Antibody Fv design against a DUF4468 domain-containing protein from Bacteroidota

A tyrosine on a loop just past a helix is the landmark of this site on the target, a DUF4468 domain-containing protein from Bacteroidota. The helix mixes charged, small polar and aliphatic side chains, and a short acidic stretch of strand follows the loop. The binder is a 221-residue antibody Fv with a heavy chain (HC) and a light chain (LC). Every structure and every effect on binding described here comes from computation, with no experiment behind it.

Target sequence: MKVIQFIMLFTAYLSFGQNQTKENFVLENNQVYWQKVFPRENIQEDSLKSLFETIVLSKFKYSKLDEKQSWLSFDVADDAIDFKKYGGGNFSTGIFAKQAHLYRVVAEFKDNRYRVTISQIQNIDDKVNAVNEPFEEAVTKRGEAFYNSKVAEKGLAIMNTYFTEKFTIPQVYKKKESDW

Starting Fv: VH: QVQLTESGPGLVAPSQSLSITCTVSGFSLTEAVIHWVRQPPGKGLEWLVVIILEDLKIYNSALKSRLSISKDNSKSQVFLKMNSLQTDDTAMYYCARLLFKSYWGQGTTLTVSS VL: DIELTQSPATLSVTPGDSVSLSCRASQSIYVNLHWYQQKSHESPRLLIKYVSLRQSGIPSRFSGSGSGTDFTLSINSVETEDFGMYFCQQNYEGYWTFGGGTKLEIK

Numbering runs sequentially along each chain. Binder residues carry HC or LC, and residues without a chain label belong to the target. Each mutant is compared with the parent sequence, meaning the best design up to that point.

In the starting model, HC V33, HC I52, HC L53 and LC W96 cover the helix around target L51, T54 and I55. CDR-H3 meets its earlier turns, at D46, K49 and S50. CDR-L1 and CDR-L2 gather around the landmark tyrosine, Y62, and extend to L65 and D66.

Mutant 1. If LC I29V is introduced, binding is predicted to stay about the same. This CDR-L1 position makes no consistent contact with the target as either isoleucine or valine. The swap removes one carbon and keeps a branched hydrophobic side chain, which probably serves the loop equally well. The parent sequence keeps its isoleucine.

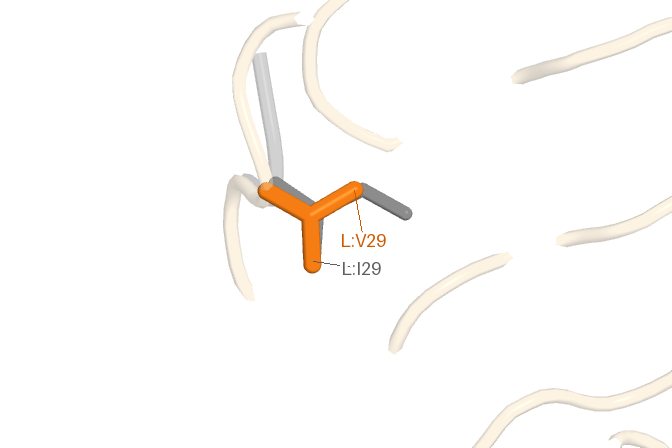
LC I29V, with no target residue near enough to draw; in the close-ups the old side chain is gray, the new one orange and target residues blue. Dashes in these pictures mark polar contacts in a single prediction; only those that persist from model to model count as bonds in the text.

Mutant 2. LC L53W leaves the Fv a far weaker binder by prediction. The CDR-L2 leucine rests against target L65 and D66, where the loop runs into the strand. With tryptophan the complex cannot be modelled reliably, so there are no new contacts to interpret. A rigid double ring may simply be too large for a spot that leucine fits, and the swap is dropped.

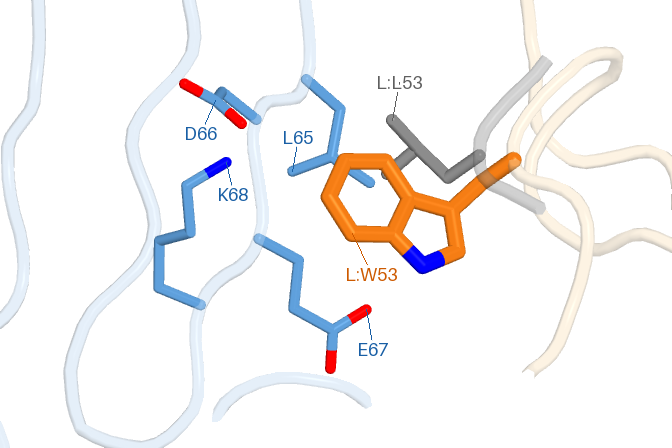
LC L53W beside target L65, D66, E67 and K68.

Mutant 3. Benchmarked against the parent sequence, HC I52T ranks far lower for predicted binding. The CDR-H2 isoleucine lies on target T54 and I55, a largely nonpolar patch of the helix. The mutant yields no trustworthy binding geometry. Threonine keeps the branching but is shorter and carries a hydroxyl, so the likely cost is lost hydrophobic cover, perhaps with a polar group left unpaired. Isoleucine stays.

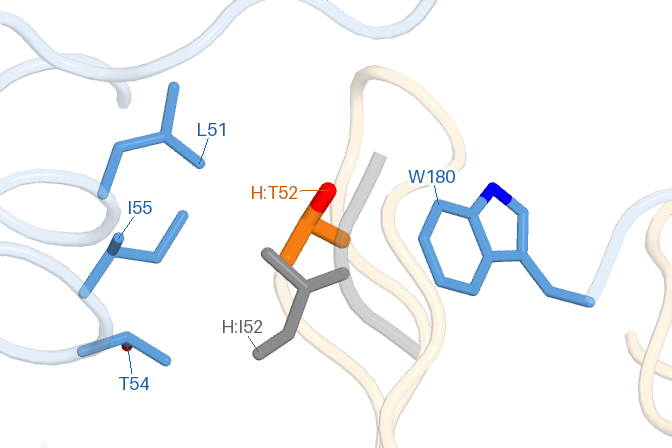
HC I52T with target L51, T54, I55 and W180.

Mutant 4. After HC V33H, the Fv is expected to bind far more loosely. The CDR-H1 valine sits against target T54, as do HC I52 and LC W96, while the histidine mutant cannot be placed on the target with any certainty. With three side chains converging on one threonine, there is plausibly little room for a larger, polar ring. The parent sequence is unchanged.

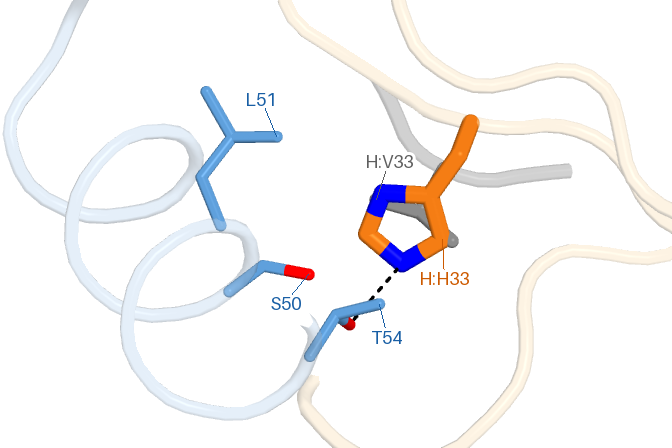
HC V33H with target S50, L51 and T54.

Mutant 5. With HC L99A introduced, modelled binding improves. The CDR-H3 leucine only grazes target E53, and alanine makes similarly faint contact with S50, E53 and T54. The notable gain is on the other chain, where LC Y50 now forms a hydrogen bond to E53. Removing bulk seems to let the helix settle against both chains and present its glutamate to the tyrosine hydroxyl. HC L99A is carried forward.

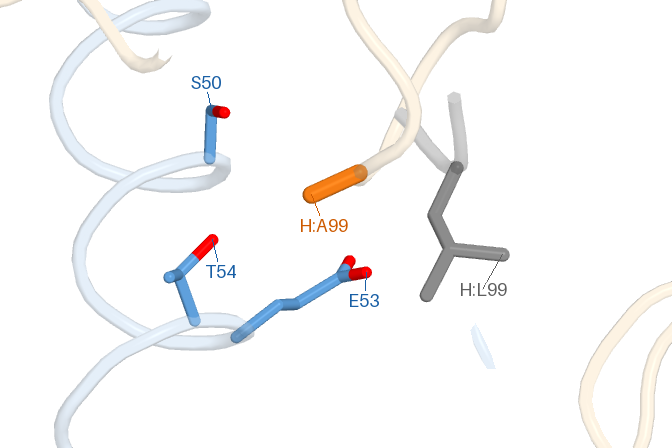
HC L99A facing target S50, E53 and T54.

Mutant 6. HC E31Y leaves the Fv an equally good binder in the prediction. Glutamate and tyrosine at this CDR-H1 position both lean on target I43, in the loop before the helix. Either the carbon stem of glutamate or an aromatic ring can apparently supply that contact. With no clear advantage, the swap is not kept.

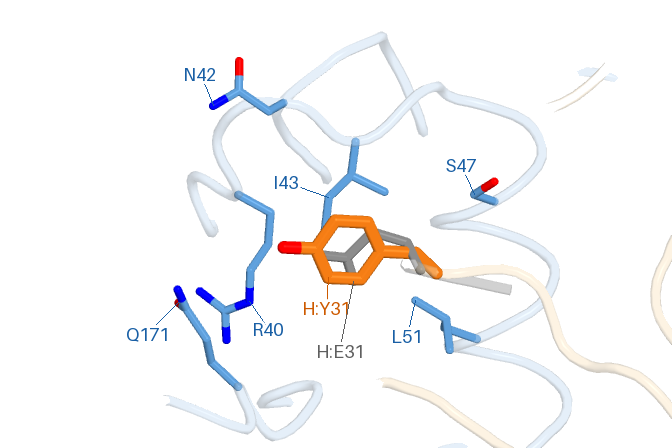
HC E31Y among target R40, N42, I43, S47, L51 and Q171.

Mutant 7. Against the parent sequence, HC F100V ranks lower for computed binding. This CDR-H3 phenylalanine spans target D46, K49, S50 and E67, and its backbone forms a hydrogen bond to E53. Valine retains only the contacts with K49 and S50, and the backbone bond disappears. A short branched side chain probably lacks the reach to bridge helix and strand, and may also shift the loop. Phenylalanine stays in place.

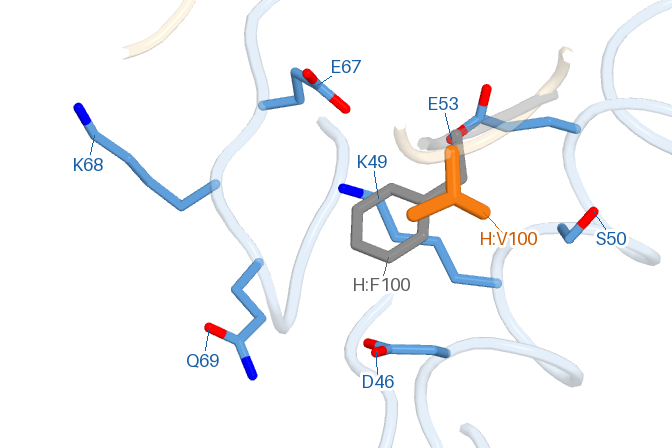
HC F100V with target D46, K49, S50, E53, E67, K68 and Q69.

Mutant 8. After LC V31K, the Fv is predicted to bind more loosely. In the parent sequence, this CDR-L1 valine nestles against target Y62 and S63. Lysine only brushes Y62, and a new contact between HC V33 and target L51 does not make up the difference. A compact nonpolar group appears to suit the tyrosine better than a long, flexible chain whose charge finds no partner. The swap is discarded.

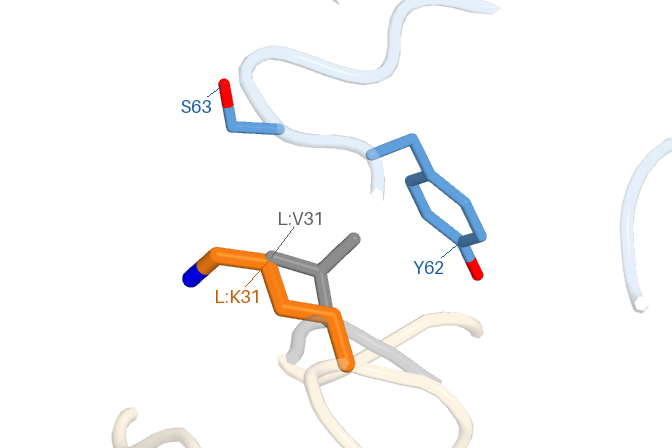
LC V31K next to target Y62 and S63.

Mutant 9. If HC A99I is introduced, binding is expected to weaken. Isoleucine trades alanine's light contact with target S50, E53 and T54 for a marginal one with E53 alone. Its neighbours suffer too: the hydrogen bonds to E53 from LC Y50 and the HC F100 backbone both go, as does the contact of LC L53 with D66. As with the original leucine, extra bulk seems to hold the helix away. Alanine is retained.

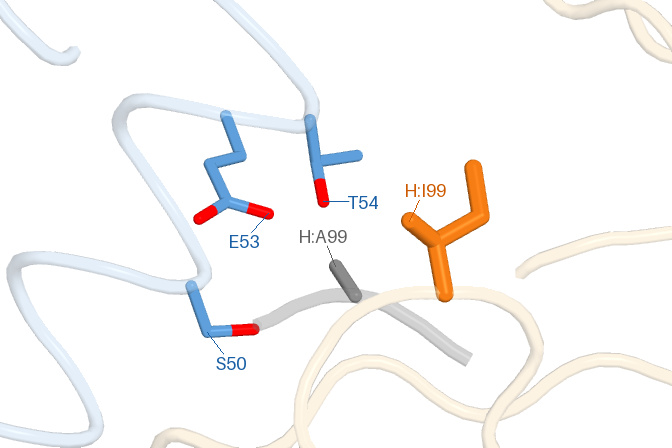
HC A99I facing target S50, E53 and T54.

Mutant 10. HC F100H leaves the Fv a stronger predicted binder. Histidine keeps the packing against target D46, K49 and S50 and the backbone bond to E53, touches Q69 in place of E67, and adds hydrogen bonds to D46 and K49. An imidazole ring can both donate and accept, which plausibly suits this charged surface better than a plain phenyl ring. HC A99 also comes to rest on S50. The predicted gain comes despite framework residue LC K49 now lying near target K49, a pairing of like charges. HC F100H joins the parent sequence.

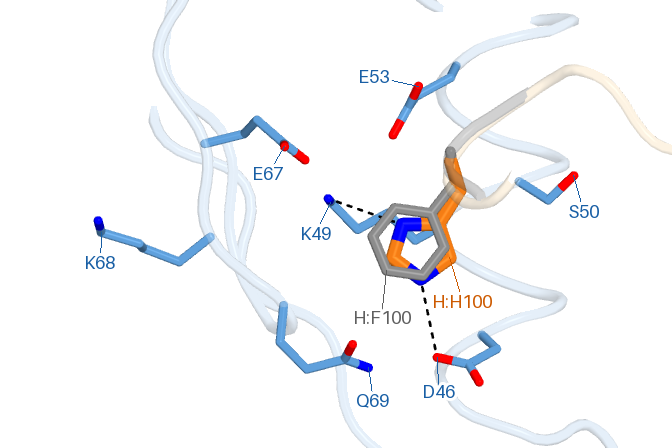
HC F100H with target D46, K49, S50, E53, E67, K68 and Q69.

Mutant 11. Compared with the parent sequence, HC V33P ranks lower for predicted binding. Proline keeps valine's contact with target T54 and adds L51. Nearby, HC E31 gains packing and a hydrogen bond with S47 but gives up the salt bridge to R40 that it makes in the current parent. The added contacts make the result hard to explain, though the lost bridge or proline's constraint on the CDR-H1 backbone may contribute. Valine stays, having fared better than both histidine and proline.

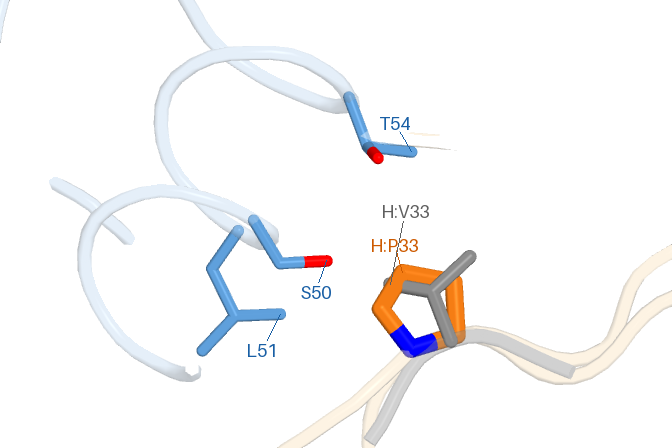
HC V33P with target S50, L51 and T54.

Mutant 12. After HC A99F, the modelled Fv likely binds more loosely. Alanine sits directly on target S50, whereas the much larger phenylalanine only skims S50 and E53. Next door, HC H100 loses its hydrogen bond to K49 and its backbone bond to E53. The ring apparently finds no pocket and disturbs the adjacent residue instead, so the swap is not adopted.

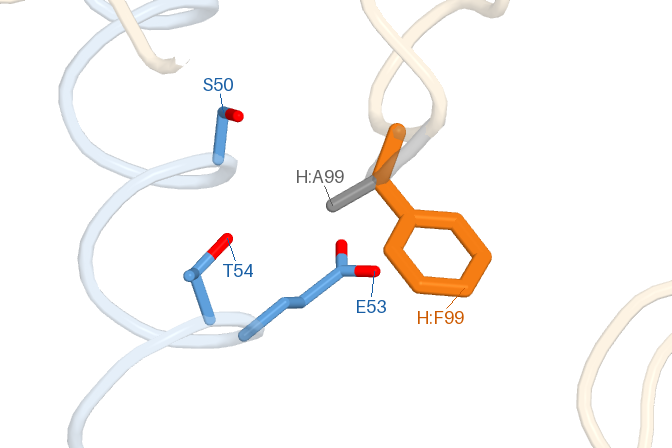
HC A99F facing target S50, E53 and T54.

Mutant 13. If HC E31Y is introduced into the current parent sequence, predicted binding stays about the same, as it did before. Tyrosine preserves the contact with target I43 but cannot replace glutamate's salt bridge to R40. The salt bridge from HC K101 to D46 and the contact of HC E54 with V172 also vanish. These losses do not account for an even result, although exposed salt bridges often contribute little because water competes for the charges. Glutamate remains.

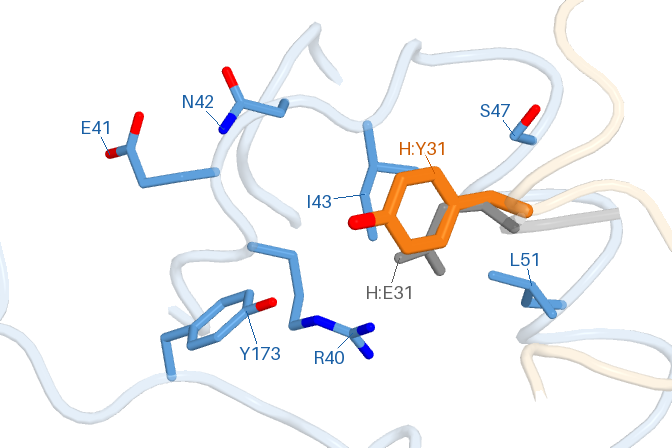
HC E31Y among target R40, E41, N42, I43, S47, L51 and Y173.

Mutant 14. LC N32S leaves the Fv a stronger binder by computation. The CDR-L1 asparagine both presses against target Y62 and forms a hydrogen bond to it, while serine keeps only the bond. The contacts alone therefore do not explain the gain. One possibility is that the smaller side chain provides the same polar link with less crowding around the tyrosine. LC N32S is carried forward.

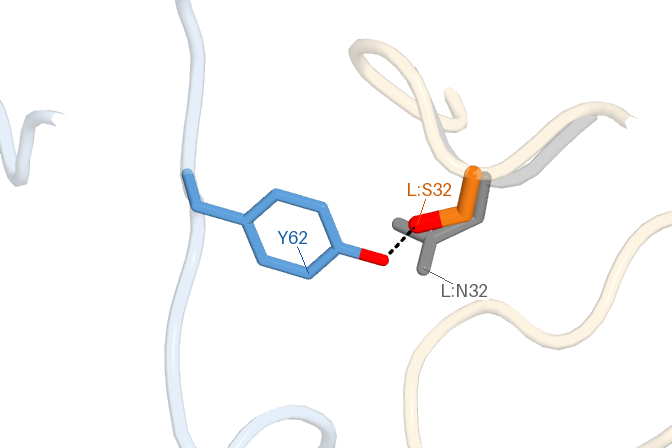
LC N32S beside target Y62.

Mutant 15. Benchmarked against the parent sequence, LC Y30V ranks lower for modelled binding. The CDR-L1 tyrosine lies against target K61, and aromatic rings are good partners for the long carbon chain of a lysine. Valine loses that contact and only just reaches Y62. The position probably needs more length and surface than valine offers, so tyrosine is kept.

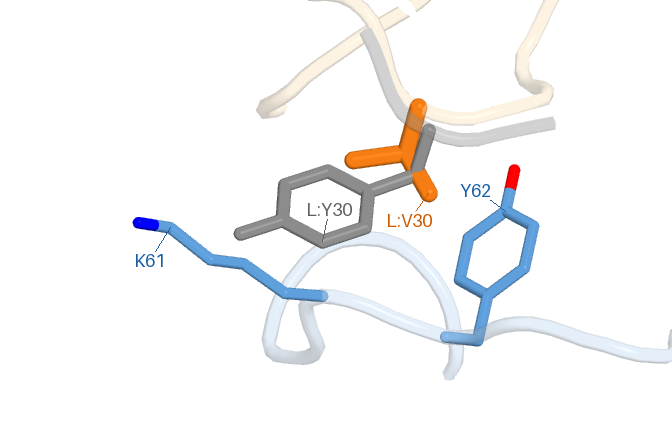
LC Y30V with target K61 and Y62.

Mutant 16. After HC A99K, the Fv is predicted to bind far more loosely. Lysine gives up alanine's contact with target S50 and only grazes E53, forming no salt bridge despite the opposite charge. HC H100 loses its hydrogen bond to K49, its backbone bond to E53 and its contact with Q69, while HC K101 gains some packing against D46. Bulk again appears to disrupt the neighbouring residue, and an unpaired charge in a tight space may add to the cost. Alanine stays.

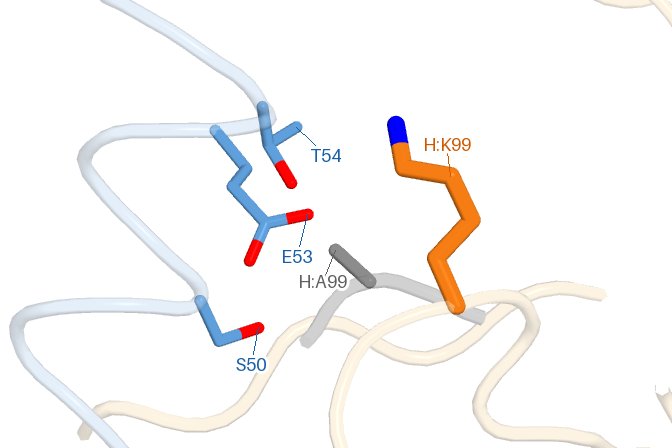
HC A99K facing target S50, E53 and T54.

The best design overall carries HC L99A/F100H and LC N32S. It is predicted to bind far better than the starting Fv, and its interface is modelled with confidence.

Final Fv: VH: QVQLTESGPGLVAPSQSLSITCTVSGFSLTEAVIHWVRQPPGKGLEWLVVIILEDLKIYNSALKSRLSISKDNSKSQVFLKMNSLQTDDTAMYYCARLAHKSYWGQGTTLTVSS VL: DIELTQSPATLSVTPGDSVSLSCRASQSIYVSLHWYQQKSHESPRLLIKYVSLRQSGIPSRFSGSGSGTDFTLSINSVETEDFGMYFCQQNYEGYWTFGGGTKLEIK

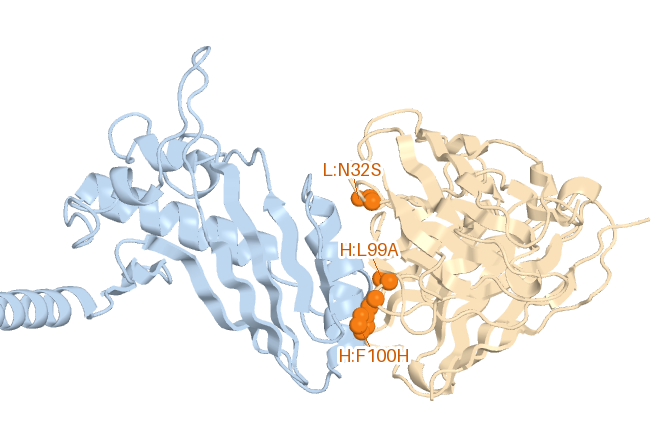
The whole final complex, with the target in pale blue, the binder in pale orange and the side chains that differ from the start as orange spheres.

On the charged part of the target helix, the predictions favor a very small residue beside a polar ring. Alanine at HC 99 rests on S50 and outperforms leucine, isoleucine, phenylalanine and lysine. Histidine at HC 100 bonds to D46 and K49 and does better than phenylalanine, which in turn beats valine. Target E53 is worth keeping well paired: in the final model it meets the HC H100 backbone, LC Y50 and LC K49, the last two of which were never varied.

Around target T54 and I55, the models prefer branched hydrophobic side chains, with valine at HC 33 and isoleucine at HC 52. Along the Y62 loop and the strand, they favor tyrosine at LC 30 against K61, valine at LC 31 and serine at LC 32 against Y62, and leucine at LC 53 against L65 and D66. LC 29 and HC 31 tolerate the one alternative tried at each.

The predictions argue against bulk or charge at HC 99, histidine or proline at HC 33, threonine at HC 52, tryptophan at LC 53, lysine at LC 31, and shortening HC 100 or LC 30 to valine.